# Mutating a nanobody against a Bacillaceae sigma factor

The target was a sigma factor from Bacillaceae, or possibly one domain of it. Sigma factors direct bacterial RNA polymerase to promoters.

Target sequence: MDLDEAYRLYVNDLYRYLYSLSKSHFTAEDLVQESYYKAFLYMEDYEIKNIKTWLFKVAYHAFIDWQRRISGWCFMKRR

Starting nanobody: EVQLVESGGGLVQAGGSLRLSCAASGFTISTKYMYWYRQAPGKEREWVAAITSGGDTTYADSVKGRFTISRDNSKNTVYLQMNSLKPEDTAVYYCNVLLLDSSRHIEEYWGQGTQVTVSS

Folding the sequences together gives this model.
């Protein structure tokens, strides 16, 4: 199963998962895009054996990274 | 209606440059991951470049250092600057986006393509 086939099969489930975490259509859509993008880049160099499990792990990590961005620790001035 | 329209292709000698455009309508590119692909005669379609919603870019190894993807959000247009062109770059070039419709389905959109021919 290649990435595009897997993505078509699982993208609605990924979206619903990310929406349940973020509560935002815009955020869920962006994280779906990020998840595909990260998987695509990884598969240029590596084989993925369980692509469904891997896509959901990537989606969760993308959500965590998004959460850290909006928490603003980069915007929290030391001053 | 979502549309992607590529332009800027043509015939160019090896070592030359071309700038491709992908004009998007029916959606706003500023929040989208956008892709360039190409397909040479008798070959499978292959990825060339990507740009994220945040503006990060990546390239296939075969084009790194020669091609640059960019966008102009005010014109709703994605570009591919192609420098140091080689005969191996001869292909139809397509832009691509994945959009989530109101029913929570992902739809793939492709332009009709623009021909790039690099002669020796």
């Amino acid at each position: 199963m290649d990435l595009d086939e897997a993505y078509r099969l699982y993208v609605n489930d990924l979206y619903r998962y990310l929406y349940s975490l973020s509560k935002s259509h815009f955020t869920a859509e962006d994280l779906v895009q990020e998840s595909y993008y990260k998987a695509f880049l990884y598969m240029e160099d590596y084989e993925i054996k369980n692509i469904k499990t891997w896509l959901f792990k990537v989606a969760y990590h993308a959500f965590i990274d998004w959460q850290r961005r909006i928490s603003g620790w980069c915007f929290m001035k030391r001053r | 209606e979502v549309q992607l329209v590529e332009s800027g292709g043509g015939l160019v000698q090896a070592g030359g440059s071309l700038r491709l455009s992908c004009a998007a309508s029916g959606f706003t590119i500023s929040t989208k991951y956008m892709y360039w692909y190409r397909q040479a005669p008798g070959k499978e379609r292959e990825w060339v470049a990507a740009i994220t919603s945040g503006g990060d870019t990546t390239y296939a190894d075969s084009v790194k250092g020669r091609f640059t993807i960019s966008r102009d959000n005010s014109k709703n247009t994605v570009y591919l600057q192609m420098n140091s062109l080689k005969p191996e770059d001869t292909a139809v070039y397509y832009c691509n986006v994945l959009l989530l419709d109101s029913s929570r389905h992902i739809e793939e959109y492709w332009g009709q393509g623009t021909q790039v021919t690099v002669s020796s």

The site lay on the target's helices, where aromatic and hydrophobic residues (Tyr7, Val11, Tyr15, Val32, Tyr36, Tyr37, Phe40, Leu41) mixed with polar and charged ones, including Asp4, Arg8, Glu29, Asp30 and Gln33. Residues were numbered sequentially along each chain, without an antibody numbering scheme.

All structures and binding effects were computed, and none was measured. Each mutant was built on and compared with the template, the best design up to that point.

## Arg104 to Gly

Binder Arg104, in CDR3, lay against target Tyr15 and hydrogen-bonded to it and His25. Mutating it to Gly sent computed binding sharply down, and the template was kept. The mutant could not be placed reliably, suggesting that this particular interface depended on the arginine's contacts or tolerated a more flexible loop poorly.

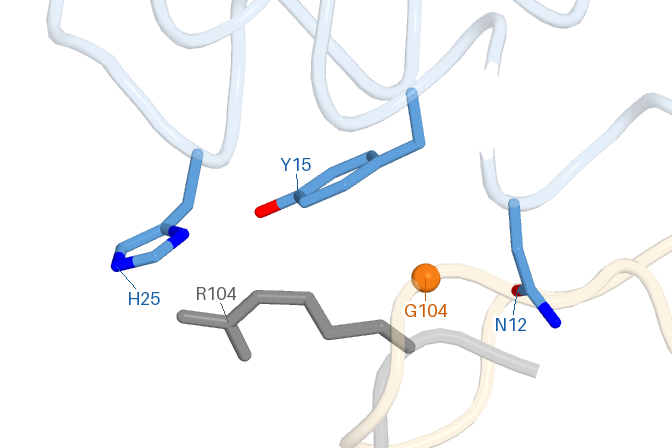
Arg104 (gray) to Gly (orange), overlaid on the template's pose, with target Asn12, Tyr15 and His25 in blue. In every panel, a dashed line is a polar contact in that particular model; a bond that most other predictions lack is treated as absent in the text.

## Leu98 to Trp and Glu108 to Gln

In CDR3, Leu98 touched target Tyr36, while Glu108 formed a salt bridge with target Arg8 but sat near the like-charged Asp4. Mutating them to Trp and Gln was predicted to boost binding, and both entered the template.

Trp98 spanned target Tyr7, Arg8 and Tyr36, and Gln108 hydrogen-bonded to Arg8, while several hydrogen bonds elsewhere changed. The larger ring may have filled space and the neutral amide may have eased repulsion, but their shares could not be separated.

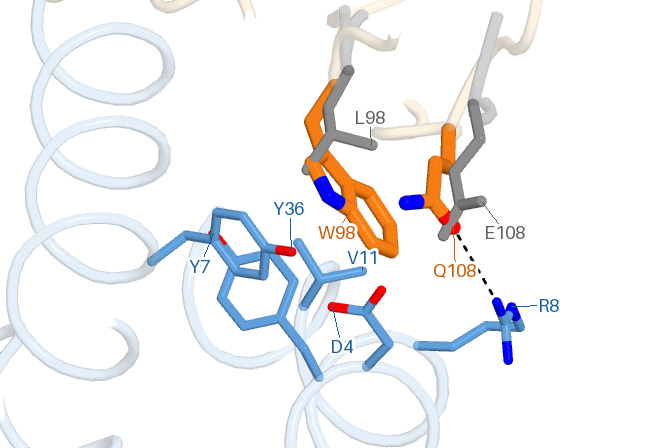
Leu98 to Trp and Glu108 to Gln, with target Asp4, Tyr7, Arg8 and Tyr36.

## Tyr35 to Trp and Leu100 to Arg

Tyr35 of CDR1 contacted target Tyr36. Leu100 of CDR3 touched target Tyr15 and Glu29, with a backbone hydrogen bond to the latter. The mutant carrying Trp35 and Arg100 scored below the template and was dropped.

Trp35 additionally reached target Tyr37 and Phe40, and Arg100 gained target His25 and a salt bridge to Glu29. These gains did not explain the decline, though partly burying a charge may have been costly.

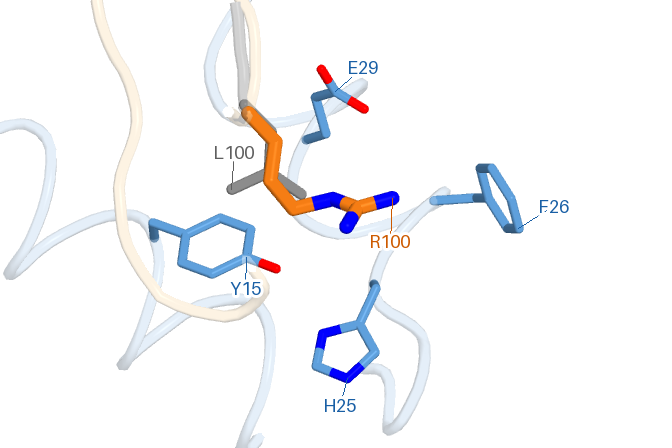
Leu100 to Arg, with target Tyr15, His25, Phe26 and Glu29.

## Trp98 to Phe

Binder Trp98 rested against target Tyr7, Arg8 and Tyr36. With Phe there, predicted binding was weaker, so Trp stayed. The smaller ring kept both tyrosines but lost Arg8, suggesting that the indole's reach mattered.

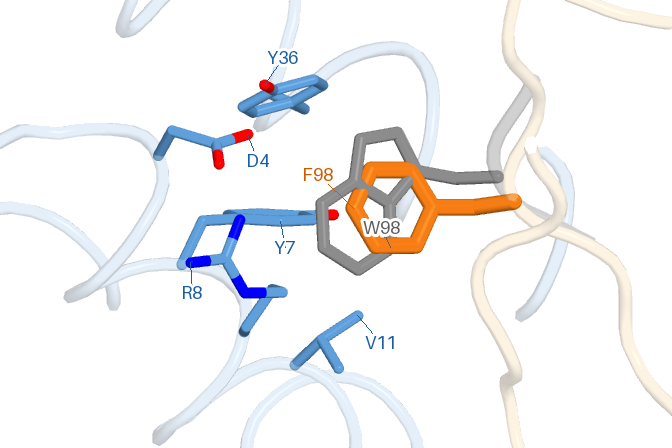
Trp98 to Phe, with target Tyr7, Arg8 and Tyr36.

## Leu100 to Ile

Binder Leu100, beside target Tyr15 and Glu29, was mutated to Ile. Computed binding went up, making this mutant the template. Ile100 contacted target Val11 and Val32 instead, probably a better match for a branched hydrophobic side chain. Elsewhere, binder Ser53 regained a hydrogen bond to target Asp30, though some other contacts were lost.

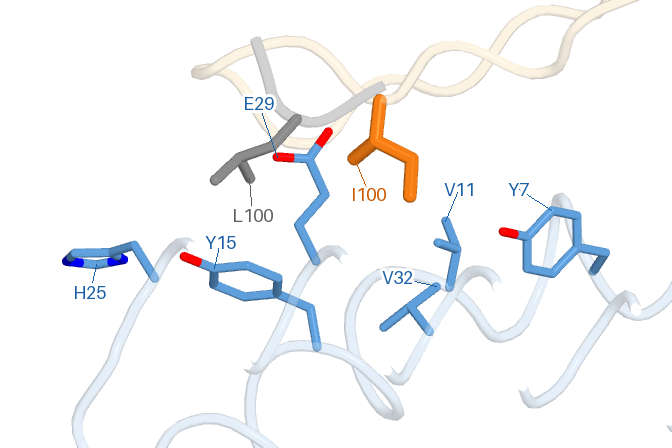
Leu100 to Ile, with target Val11, Tyr15, Glu29 and Val32.

## Ser53 to Lys

Ser53, in CDR2, hydrogen-bonded to target Asp30. The Lys mutant scored far below the template and was discarded. It formed a salt bridge with Asp30, but losses elsewhere included the backbone hydrogen bond from binder Thr31 to target Gln33. Accommodating the long side chain may have shifted the neighboring loop.

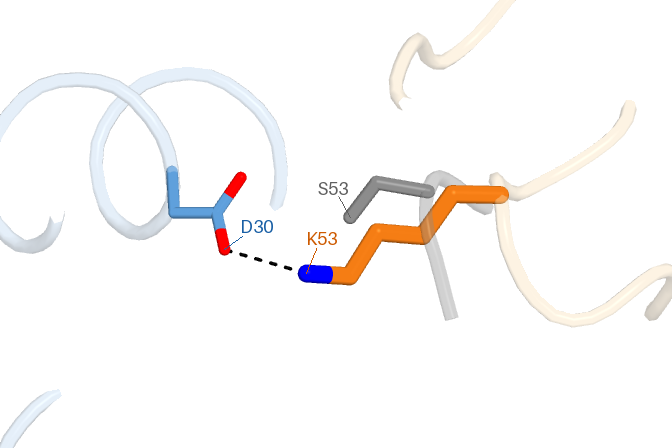
Ser53 to Lys, with target Asp30.

## Ile106 to Val

Ile106, in CDR3, touched target Tyr7, Arg8 and Val11. Shortening it to Val made predicted binding stronger, and the mutation was carried forward. Val106 met the same residues, so the contacts did not explain the gain.

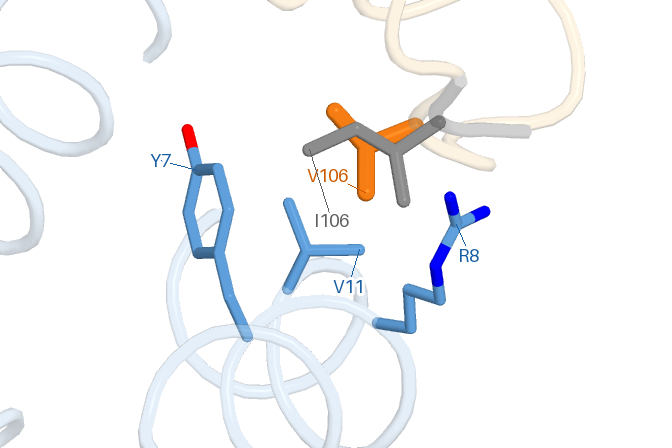
Ile106 to Val, with target Tyr7, Arg8 and Val11.

## Gln108 to Trp

Binder Gln108 only grazed target Asp4 and Arg8. Trp there was predicted to diminish binding greatly, and Gln stayed. The new ring lay against both residues, but Arg8 lost its contact with binder Trp98 and its salt bridge with binder Glu107. The bulk probably displaced more useful partners.

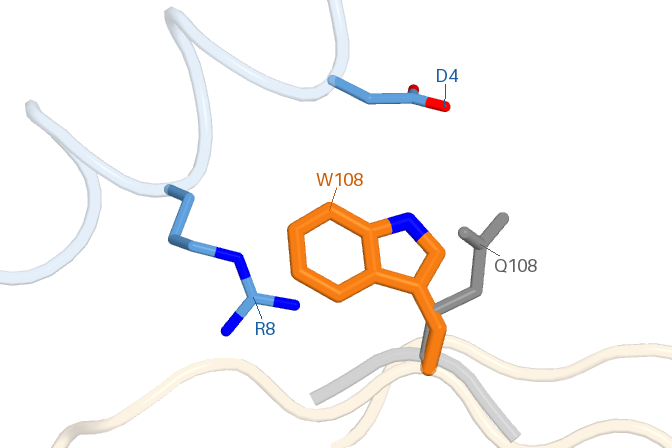
Gln108 to Trp, with target Asp4 and Arg8.

## Tyr33 to Trp

Tyr33, in CDR1, nestled against target Gln33, Glu34 and Tyr37, with a backbone hydrogen bond to Gln33. On mutation to Trp, computed binding fell steeply, and the template stood. No dependable binding arrangement emerged, perhaps because the indole was too large for the space.

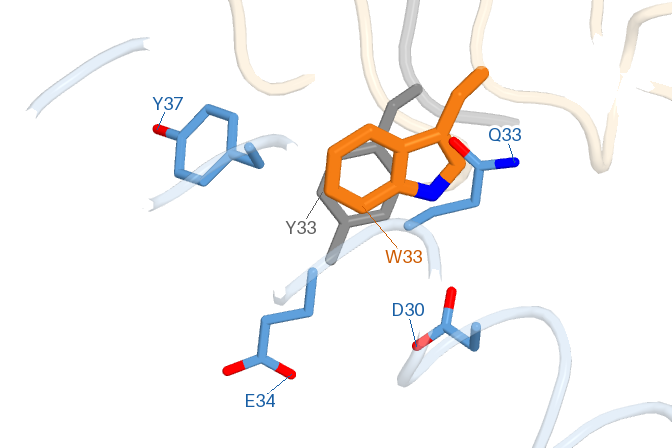
Tyr33 to Trp, with target Asp30, Gln33, Glu34 and Tyr37.

## Tyr33 to Trp and Tyr35 to Phe

The same Tyr33 mutation was paired with Tyr35 to Phe, removing the hydroxyl from the binder ring beside target Tyr36. Predicted binding was far weaker, and neither was kept. The complex was again uncertain. Trp33 alone had done comparable damage, so little could be learned about Phe35.

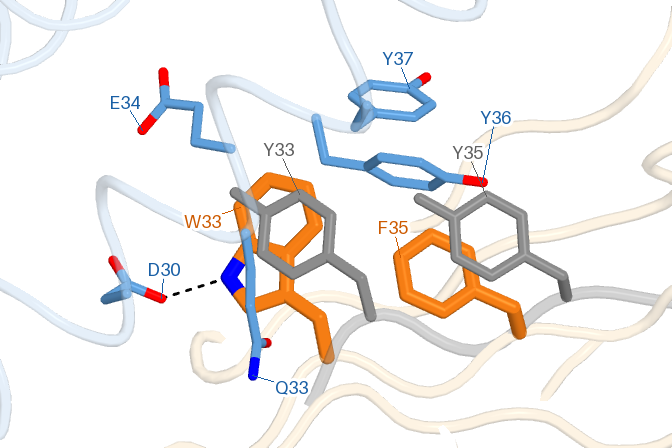
Tyr33 to Trp and Tyr35 to Phe, with target Gln33, Glu34, Tyr36 and Tyr37.

## Thr57 to Val

Thr57, in CDR2, made only marginal contact with target Tyr37. The Val mutant scored about level with the template, which was retained. Val57 had no persistent target partner, consistent with a peripheral position.

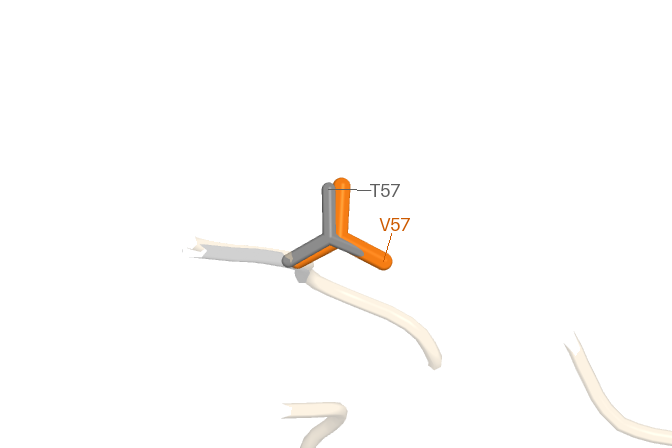
Thr57 to Val, with no target residue near enough to draw.

## Tyr35 to His and Ser53 to Arg

Binder Tyr35 leaned on target Tyr36, and binder Ser53 hydrogen-bonded to target Asp30. With His and Arg in their places, computed binding went far down, and both were dropped. The mutant had no trustworthy placement. The earlier Lys result made the long Arg53 suspect, but His35 could also have contributed.

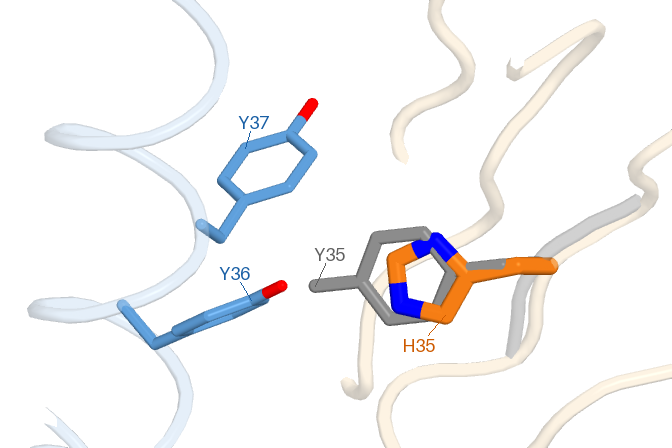
Tyr35 to His, overlaid on the template's pose, with target Tyr36 and Tyr37.

## Lys32 to Leu and Trp98 to His

Lys32 of CDR1 just brushed target Gln33, whereas binder Trp98 contacted target Asp4, Tyr7, Arg8 and Tyr36, hydrogen-bonding to the last. The mutant with Leu32 and His98 scored far below the template and was set aside. Leu32 remained marginal, and His98 kept only Tyr36. The smaller ring seemed the likelier cause, though it was not tested alone.

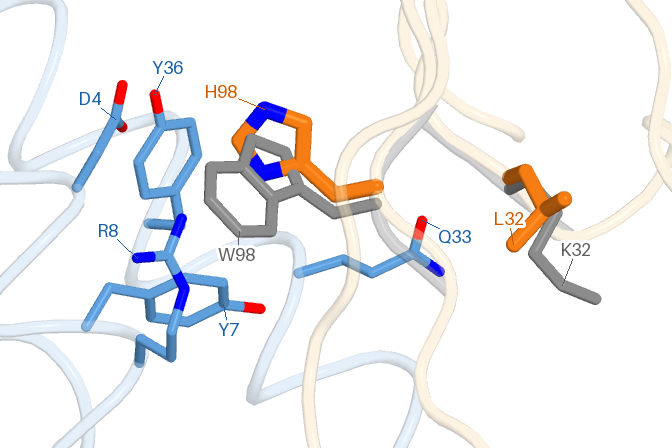
Trp98 to His and Lys32 to Leu, with target Asp4, Tyr7, Arg8, Gln33 and Tyr36.

## Ile100 to Val and Glu107 to Tyr

In CDR3, Ile100 touched target Val11, Glu29 and Val32, and Glu107 formed a salt bridge with target Arg8. Mutating them to Val and Tyr was predicted to diminish binding severely, leaving the template unchanged.

Val100 met target Tyr15 and Glu29 but neither valine, and Tyr107 found no lasting partner. Lost hydrophobic contact, lost charge pairing or both could have been responsible.

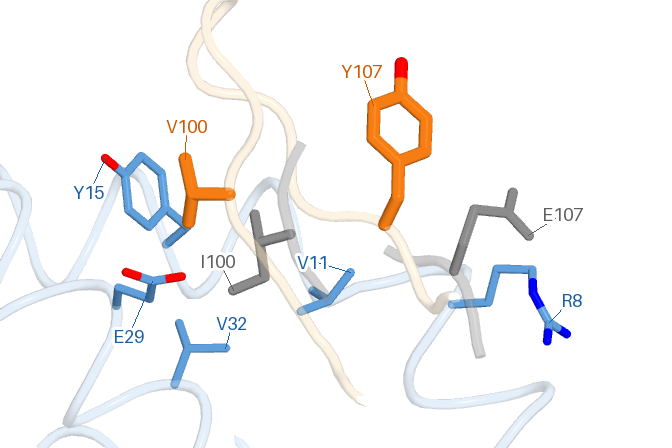
Ile100 to Val and Glu107 to Tyr, with target Arg8, Val11, Tyr15, Glu29 and Val32.

## Thr31 to His and Trp98 to Leu

Thr31 of CDR1 made a backbone hydrogen bond to target Gln33, and binder Trp98 linked target Asp4, Tyr7, Arg8 and Tyr36. With His31 and Leu98, predicted binding was much weaker, and neither was adopted. His31 preserved the backbone bond, while Leu98 reached only the two tyrosines. This again suggested a need for the indole, without clearing His31.

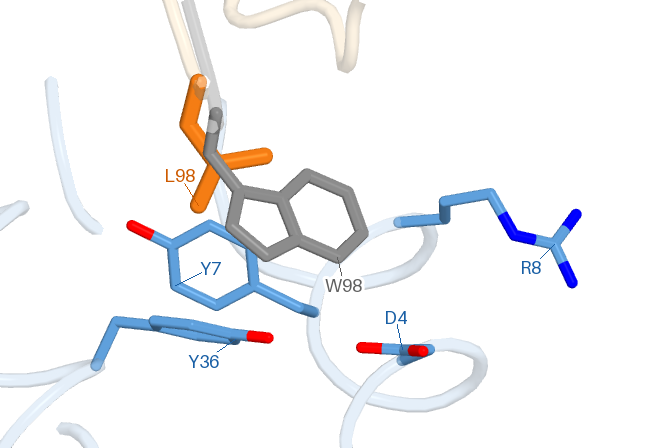
Trp98 to Leu, with target Asp4, Tyr7, Arg8 and Tyr36.

## Tyr33 to Pro

Binder Tyr33, which contacted target Gln33, Glu34 and Tyr37, was mutated to Pro. Computed binding dropped sharply, so Tyr stayed. The complex could not be modelled with confidence. Proline lacks both the aromatic ring and a backbone NH, and may have disrupted the packing and the backbone bond to Gln33.

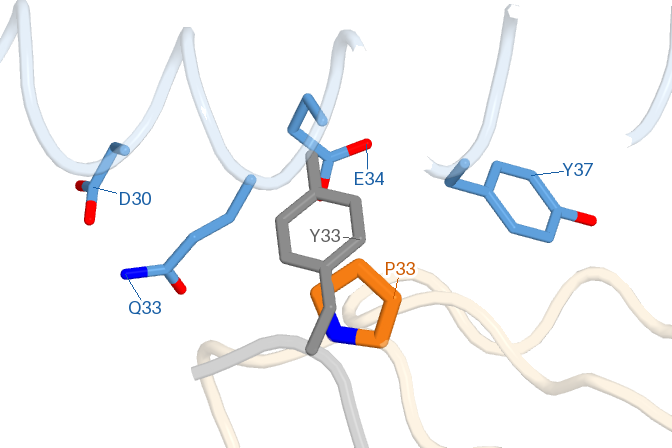
Tyr33 to Pro, with target Asp30, Gln33, Glu34 and Tyr37.

## Tyr35 to Trp and Arg104 to Gly

Binder Tyr35 touched target Tyr36, and binder Arg104 now rested against target Asn12 and Tyr15. The mutant with Trp35 and Gly104 scored above the template and replaced it.

Trp35 spread across target Tyr36, Tyr37 and Phe40, while Gly104 only skimmed target Val11, Asn12 and Tyr15. Both mutations had appeared in lower-scoring mutants. Wider aromatic contact may have helped here, and Arg104, already without its original hydrogen bonds, may have become dispensable. Neither was tested alone on this template.

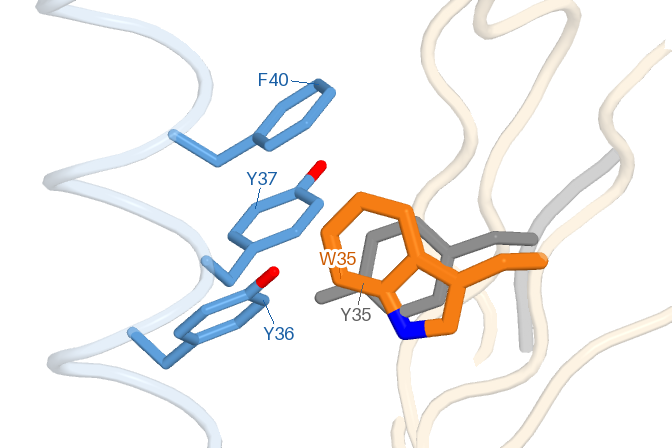
Tyr35 to Trp, with target Tyr36, Tyr37 and Phe40.

## The best design

The best design carried Tyr35 to Trp, Leu98 to Trp, Leu100 to Ile, Arg104 to Gly, Ile106 to Val and Glu108 to Gln. Its predicted binding was far stronger than the starting nanobody's, and its interface was modelled confidently.

Final sequence: EVQLVESGGGLVQAGGSLRLSCAASGFTISTKYMWWYRQAPGKEREWVAAITSGGDTTYADSVKGRFTISRDNSKNTVYLQMNSLKPEDTAVYYCNVWLIDSSGHVEQYWGQGTQVTVSS

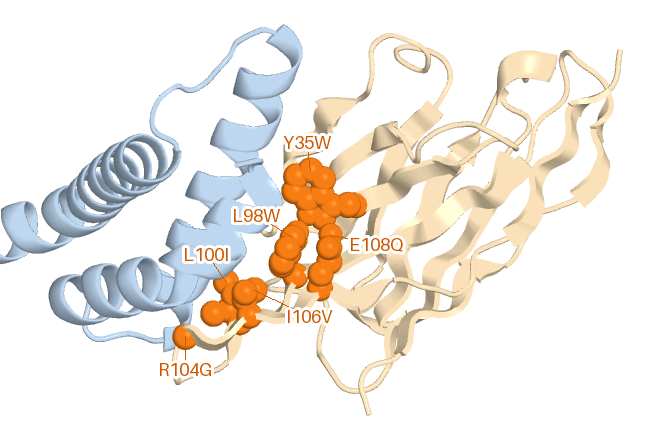
The final complex, with the target pale blue, the binder pale orange and the mutated side chains as orange spheres.

## What the predictions favored

The predictions favored an aromatic core on the binder: Trp98 reaching from target Asp4, Tyr7 and Arg8 to Tyr36, Tyr33 against target Gln33, Glu34 and Tyr37, and, less certainly, Trp35 over target Tyr36, Tyr37 and Phe40. Framework Trp47, never mutated, covered target Phe40, Leu41 and Glu44.

Around that core they favored branched hydrophobic residues, with Ile100 by target Val32 and Val106 by target Val11, and a small hydrogen-bonding Ser53 facing target Asp30. Gln108 and Glu107 appeared to suit the area around target Arg8, though that evidence came mostly from paired mutations.

They disfavored smaller side chains at binder position 98, Trp or Pro at 33, long basic residues at 53 and Trp at 108. A new salt bridge did not ensure stronger predicted binding, and removing Arg104 was tolerated only alongside other changes to the interface.